Interface replacements in a minibinder designed against Brucella ribonuclease VapC

The starting design is a 63-residue minibinder that lays two helices against a largely helical surface of its target, the ribonuclease VapC from Brucella.

Target sequence: MYIDASAIVAIIIDEQDAAHLLTKLKQSAKPIYYSPVTFFEASVSIARQYANDTVGPQAPIAPEHIQNAQRLVEQLLKTLNAREVTVAAKTGRIAVETAATYGKVVAHPARLNMGDCFVYACTKELRIPLLCKGNDFPQTDIELA

Starting design: MTEEERLEREERMMRNTLAHLISILLFFFDDDEDEERFEEELSSIEEFARSWIRSRERRRRRR

The predicted pose of the binder on its target:
Amino acid sequence: MYIDASAIVAIIIDEQDAAHLLTKLKQSAKPIYYSPVTFFEASVSIARQYANDTVGPQAPIAPEHIQNAQRLVEQLLKTLNAREVTVAAKTGRIAVETAATYGKVVAHPARLNMGDCFVYACTKELRIPLLCKGNDFPQTDIELA
Amino acid sequence: MTEEERLEREERMMRNTLAHLISILLFFFDDDEDEERFEEELSSIEEFARSWIRSRERRRRRR
């Protein structure tokens, strides 16, 4: 399965559904995949969450919070034995098509942002289900894990 | 929120996160068939915790 940044964040911050997500990951017979885009989004999102909870919701993120978040994401991905996939030129073209179909920029109910469009593209190229949280991806034709 | 309160929240959040990472590691390595990998990852979590403690001590001394 492909792990989205929304799932990585939920696990690391120990949100209510972390145990459910971890159970799905442990039951996976196939490798866990991610991309550099997912790594970036998870790292910055965790750093934003820590800044929100310590300094305030609109405070600038300290560089050390990003560095710490990066190390947390690296550790989780290591524990999952996750494999990084390459984001190639074809992936970018599929992501553009995804934006036209499901993107926030076309006011689709799925509201996929740039990172989501790359996640969609990667999962379609690999032909694997997506592990994610929230209501955005369920409003697309993607196979959910 | 005061700077002291902010630092206390940050410490609590990091401590809880590190404990949670150890729990996740134990969840995935419940049968110890890969003891070398388990030990390597546990050591990685420990190194991160030590690095974070040193950074926190430096921040306290700056006050």
């Amino acid at each position: 399965m492909y792990i989205d940044a929304s799932a990585i964040v939920a696990i690391i911050i120990d949100e209510q559904d972390a145990a459910h997500l971890l159970t799905k990951l442990k039951q996976s017979a196939k490798p866990i995949y991610y991309s550099p885009v997912t790594f970036f989004e998870a790292s910055v999102s965790i750093a934003r969450q820590y800044a929100n909870d310590t300094v305030g919701p609109q405070a600038p993120i300290a560089p050390e919070h990003i560095q710490n978040a990066q190390r947390l994401v690296e550790q989780l991905l290591k524990t999952l034995n996750a494999r990084e996939v390459t984001v190639a030129a074809k992936t970018g073209r599929i992501a553009v098509e995804t934006a036209a179909t499901y993107g926030k920029v076309v006011a689709h109910p799925a509201r996929l942002n740039m990172g989501d469009c790359f996640v969609y593209a990667c999962t379609k190229e690999l032909r694997i289900p997506l592990l994610c949280k929230g209501n955005d991806f369920p409003q697309t034709d993607i196979e959910l894990a | 929120m005061t700077e002291e309160e902010r630092l206390e929240r940050e410490e609590r959040m990091m401590r809880n996160t590190l404990a949670h990472l150890i729990s996740i590691l134990l969840f995935f390595f419940d049968d110890d068939e890969d003891e070398e990998r388990f030990e390597e990852e546990l050591s990685s979590i420990e190194e991160f915790a030590r690095s974070w403690i040193r950074s926190r001590e430096r921040r306290r001394r700056r006050r």

Along binder helix 1, R6, R9, E10 and M13 meet the target stretch from Y50 to V55, T17 hydrogen-bonds to target Y50, and H20 to the backbone of target I11. Binder I24, F27 and F28 cover a mostly nonpolar patch around target L22. Helix 2 follows the target from E64 to T79, with binder F48 resting among several polar contacts.

All structures and outcomes here come from computational prediction, and none has been measured in an experiment. Each trial makes its replacements in the baseline, the best design so far, and is judged against it.

In trial 1, with R37→L + R59→K, predicted binding holds steady. Both sites are in helix 2. Leucine gives up the hydrogen bonds from R37 to the backbone of target K78 and T79, which suggests they are dispensable here, while lysine preserves the positive charge and the salt bridge to target E64. The baseline is unchanged.

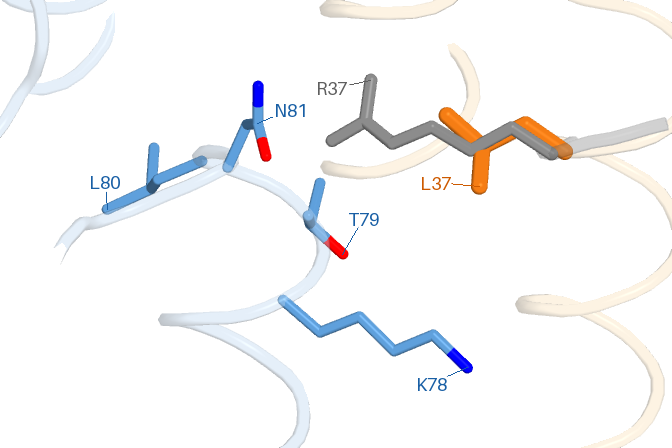
Binder R37→L beside target K78, T79 and N81, with the old side chain gray, the new one orange and target residues blue. Only one of the repeated predictions is pictured each time, with dashes for its possible hydrogen bonds; the text goes by what most predictions agree on, which may be fewer bonds.

For predicted binding to the target, R9→F + F27→R in trial 2 is strongly detrimental and is discarded. In helix 1, F9 trades a hydrogen bond to the target D53 backbone for packing. R27 hydrogen-bonds to target T23 and the A19 backbone but no longer packs against target K26. Replacing an aromatic ring with a positive charge beside that lysine is a plausible cost, though either replacement may contribute.

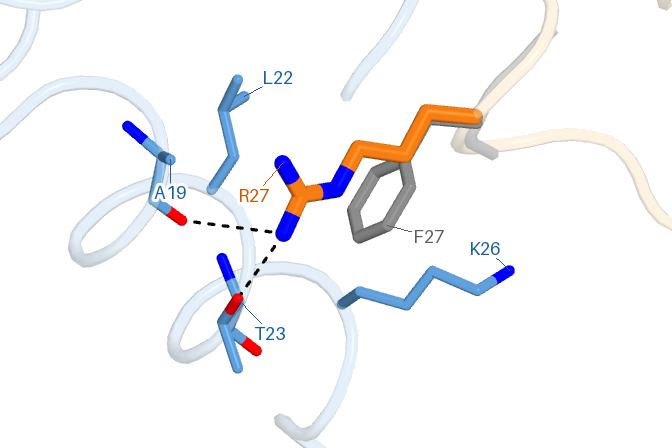
Binder F27→R with target A19, L22, T23 and K26.

It seems from the model that the F28→W + E47→H variant of trial 3 binds about as strongly as the baseline, which stays. Tryptophan retains most of the F28 packing, losing target L22 but adding hydrogen bonds with target K26 and T79, so another large aromatic appears acceptable. Binder E47 only grazes target R71, leaving little for histidine to lose.

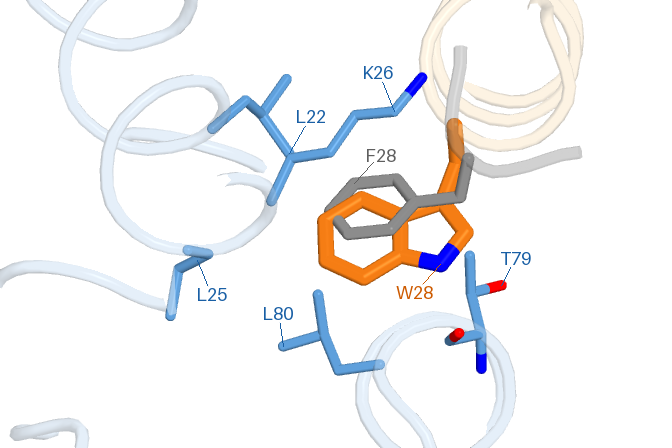
Binder F28→W with target L22, L25, K26, T79 and L80.

Trial 4, R6→E + H20→Q, amounts to a neutral change in predicted binding and is not kept. Glutamine reproduces the histidine's hydrogen bond to the target I11 backbone and its contact with target D14, as an amide donor readily can. Binder E6 loses target T54 but still lies against V55, despite the reversed charge.

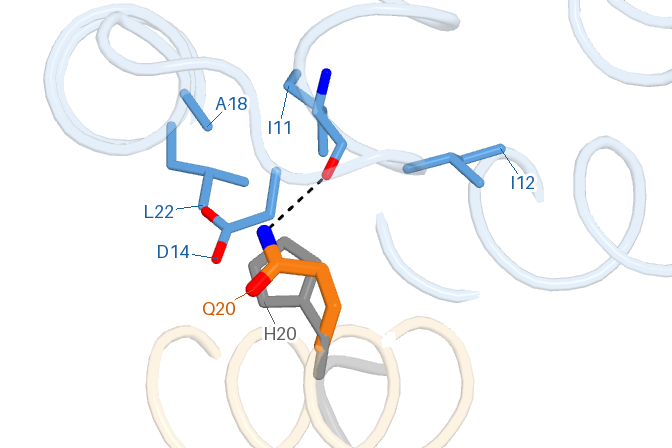
Binder H20→Q with target I11, I12 and D14.

With H20→Y + I45→Y in trial 5, modelled binding weakens and the baseline stands. The tyrosines keep the old contacts, and Y20 adds a hydrogen bond to target D14. Nearby packing shifts, however: binder L21 and L25 gain contacts, while I24 leaves target L76 and F27 leaves target T23. The bulkier rings may disturb how the helices sit.

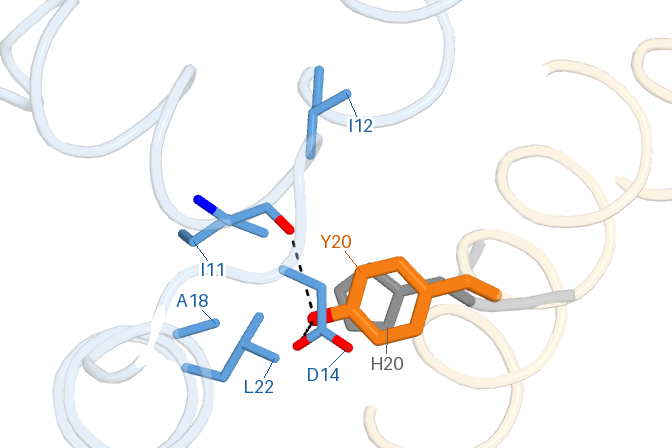
Binder H20→Y with target I11, D14 and L22.

In trial 6, F28→H + R59→E is predicted to be highly detrimental to binding and is dropped. The variant cannot be placed reliably on the target, so its contacts are unknown. The old contacts suggest two difficulties: a polar ring arrives among target L22, L25 and L80, and a negative charge replaces the salt-bridge partner of target E64.

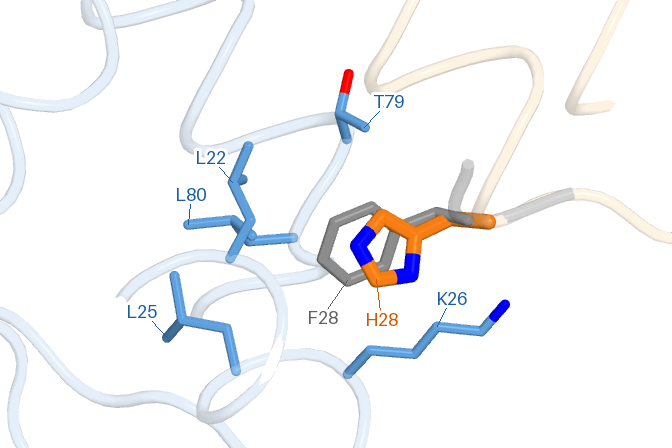
Binder F28→H, overlaid on the earlier design's pose, with target L22, L25 and L80.

The E41→L + S44→I variant of trial 7 appears in the model to bind less strongly than the baseline and is set aside. These helix 2 side chains lose their hydrogen bonds to target T79 and Q75, respectively. Both still touch the target, and the L41 backbone bonds to target Q75, but this surface seems to prefer polar partners.

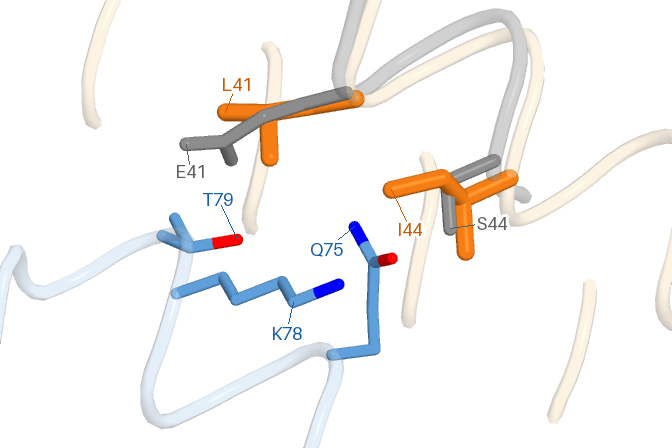
Binder E41→L + S44→I with target Q75, K78 and T79.

The predicted result for T17→N + F28→T, trial 8, is a setback, and neither is retained. N17 keeps the threonine's hydrogen bond to target Y50 and contact with target L72. T28 reaches only target T79, relinquishing L22, L25, K26 and L80. That loss of nonpolar coverage is the likelier cause.

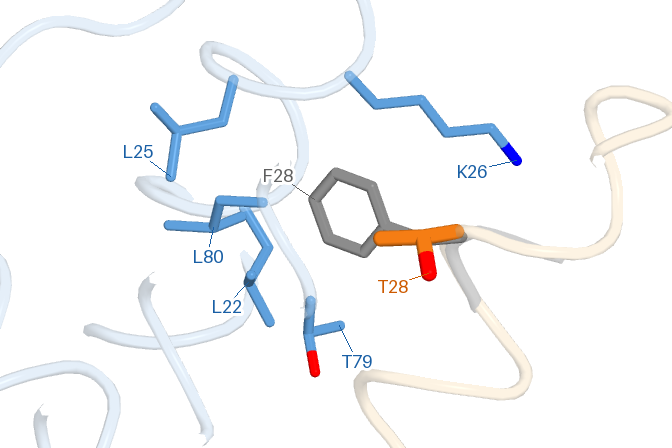
Binder F28→T with target L22, L25, K26, T79 and L80.

With F28→L + R59→Y in trial 9, computed binding weakens, leaving the baseline in place. Leucine is hydrophobic but touches only target K26, suggesting that this site also calls for the reach of a ring. Tyrosine forfeits the salt bridge to target E64, so the cost cannot be assigned to position 28 alone.

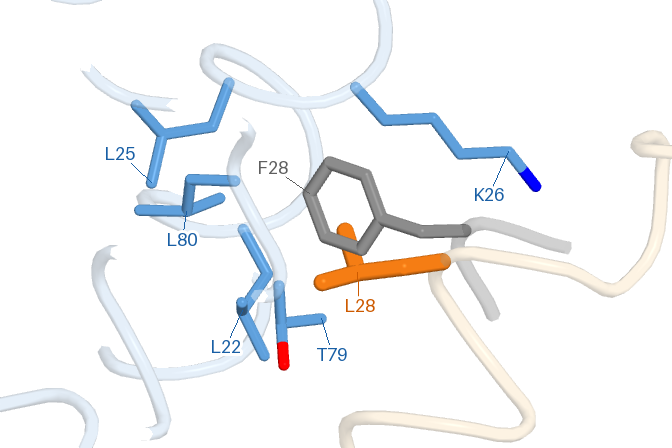
Binder F28→L with target L22, L25, K26, T79 and L80.

For predicted binding, R6→Y + H20→N in trial 10 is neutral and is not carried forward. Y6 lies against target T54 and V55 as arginine does. N20 hydrogen-bonds to the backbone of target I12 as well as I11. Contacts elsewhere are both gained and lost, with binder L21 meeting target L72 and binder I24 leaving target L76.

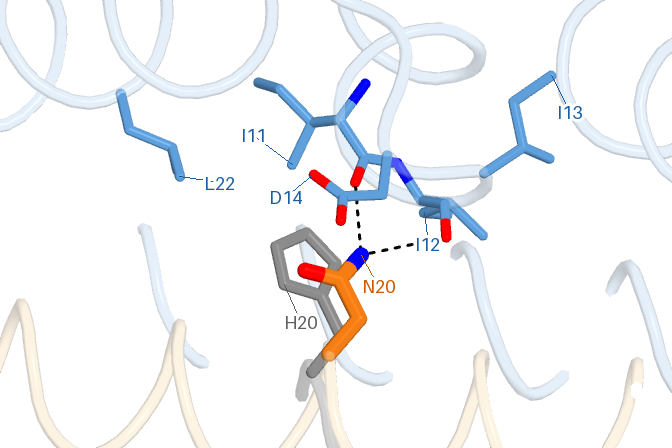
Binder H20→N with target I11, I12 and D14.

The S51→D + R56→S variant of trial 11 is predicted to bind more strongly than the baseline. In helix 2, aspartate turns a hydrogen bond with target R71 into a salt bridge, while position 56 has no stable target contact before or after. Charge pairing is the natural explanation, although the replacements are not tested separately. Both enter the new baseline.

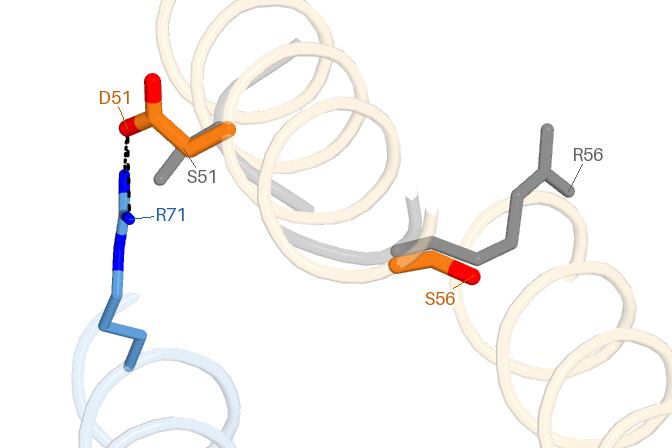
Binder S51→D + R56→S with target R71.

Trial 12, F27→Y + F48→N, is a predicted setback against this baseline and is discarded. Y27 keeps target L22 and K26 but loses T23. In helix 2, the small, polar N48 retains target R71 but not N68 or L72. Binder W52 picks up those residues, apparently without making good the loss.

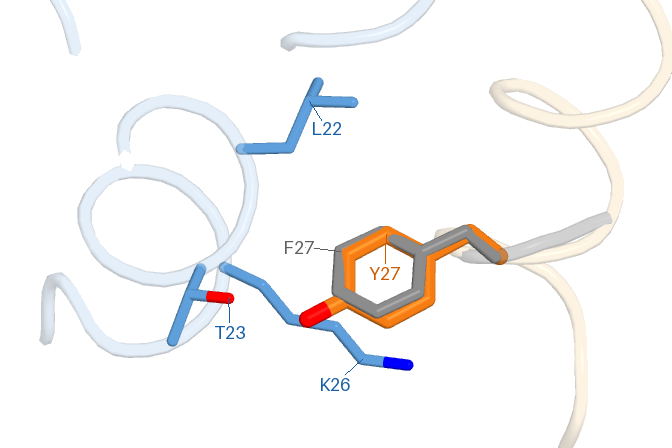
Binder F27→Y with target L22, T23 and K26.

With R6→N + F27→W in trial 13, binding is expected to weaken, so the baseline remains. The short N6 only brushes target V55, against which R6 packs, and W27 keeps all the phenylalanine's partners. The contacts do not clearly explain the decline, which could reflect looser packing at position 6 or extra bulk at 27.

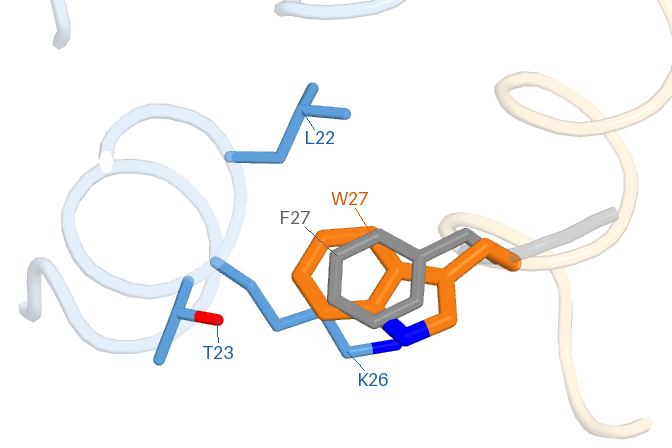
Binder F27→W with target L22, T23 and K26.

For modelled binding, F28→A + E47→L in trial 14 is severely detrimental and is not kept. No dependable arrangement of the complex emerges. Because E47 is peripheral, the probable cause is alanine's inability to cover the target leucines that F28 contacts, in line with the earlier declines when that side chain shrinks.

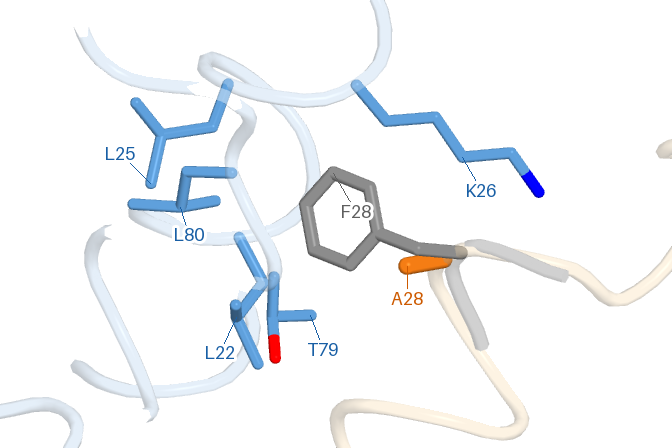
Binder F28→A, overlaid on the earlier design's pose, with target L22, L25 and L80.

It seems from the prediction that the R9→E + H20→Y variant of trial 15 binds less strongly than the baseline, which is retained. E9 touches target T54 but loses the hydrogen bond to the target D53 backbone and brings a like charge near that aspartate. Y20 again bonds to target D14 but gives up packing against target I12. Both trials with Y20 decline, hinting at a poor fit, though neither isolates it.

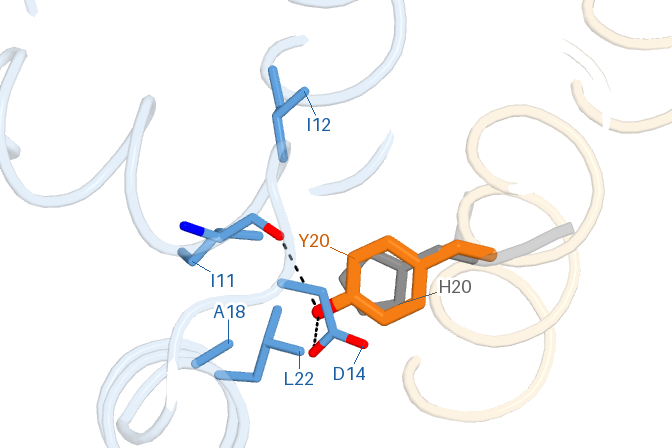
Binder H20→Y with target I11, I12 and D14.

The computed result for R37→H + F48→Q, trial 16, is a setback, and the pair is dropped. H37 loses the hydrogen bonds to the target K78 and T79 backbone, Q48 loses target N68 and L72, and the salt bridge from binder D30 to target K26 disappears. Since trial 1 tolerates removal of R37, the missing ring at 48 is the stronger suspect.

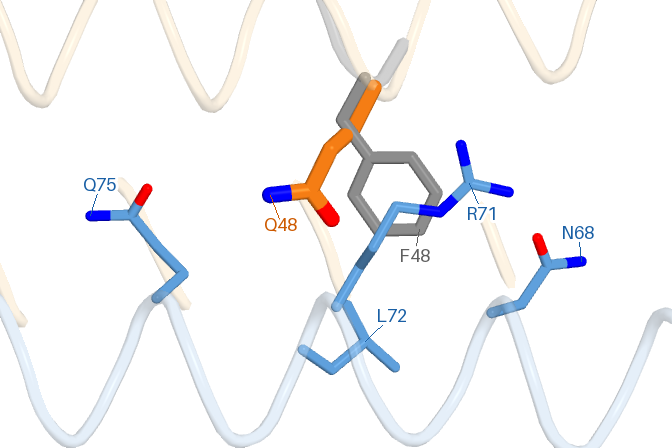
Binder F48→Q with target N68, R71, L72 and Q75.

With E10→N + R59→Y in trial 17, predicted binding weakens and the baseline is unchanged. Asparagine, shorter than glutamate and uncharged, loses the hydrogen bond to target H65 and scarcely reaches target T54. Y59 again forfeits the salt bridge to target E64. Either loss could matter.

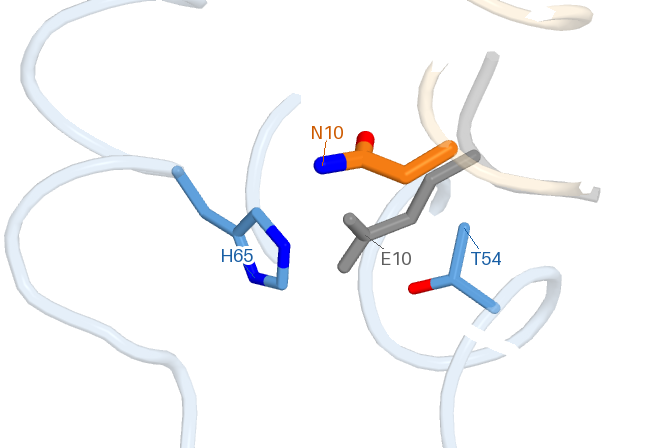
Binder E10→N with target T54 and H65.

For predicted binding, T17→L + H20→N in trial 18 is strongly beneficial, and both are adopted. L17 exchanges a hydrogen bond to target Y50 for packing among target I12, Y50 and L72, a hydrophobic setting suited to leucine. N20 bonds to the backbone of target I11 and I12, and binder L21 gains target L72, although R59 loses its salt bridge. The neutral result with N20 in trial 10 points toward L17 or the combination, but L17 is never tested alone.

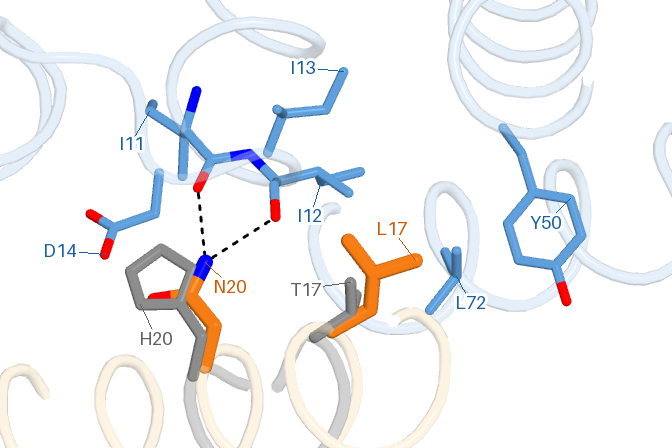
Binder T17→L + H20→N with target I11, I12, D14, Y50 and L72.

The best design overall is that of trial 18, which carries T17→L + H20→N + S51→D + R56→S. It is predicted to bind far better than the starting design, with a confidently modelled interface.

Final design: MTEEERLEREERMMRNLLANLISILLFFFDDDEDEERFEEELSSIEEFARDWIRSSERRRRRR

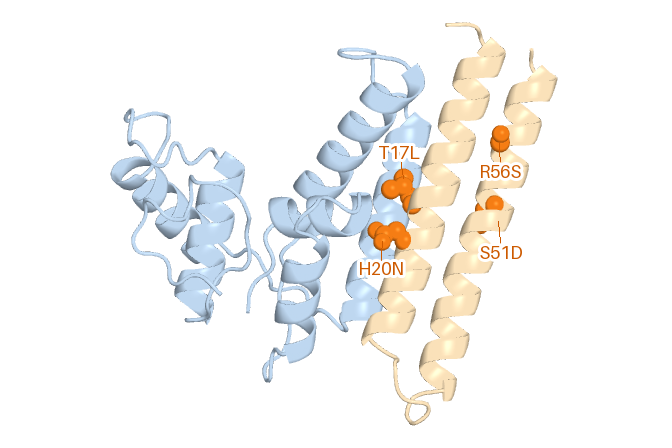
The whole final complex, with the target pale blue, the binder pale orange and side chains that differ from the start as orange spheres.

Against this target, the predictions favor a hydrophobic binder face bordered by matched polar groups, although paired replacements make each position's role an inference. The core is leucine at binder position 17 and phenylalanine at 27, 28 and 48, supported by L21 and I24, with tryptophan tolerated at 28. Around it they favor a compact hydrogen-bond donor such as asparagine at 20, aspartate at 51 opposite target R71, and retention of binder E10, E41 and S44 for target H65, T79 and Q75. Binder positions 6, 37 and 47 accept some variation. The changes to avoid are smaller or polar side chains at 28 and 48, departures from phenylalanine at 27, tyrosine at 20, nonpolar residues at 41 and 44 together and, less certainly, loss of the positive charge at 9 or 59.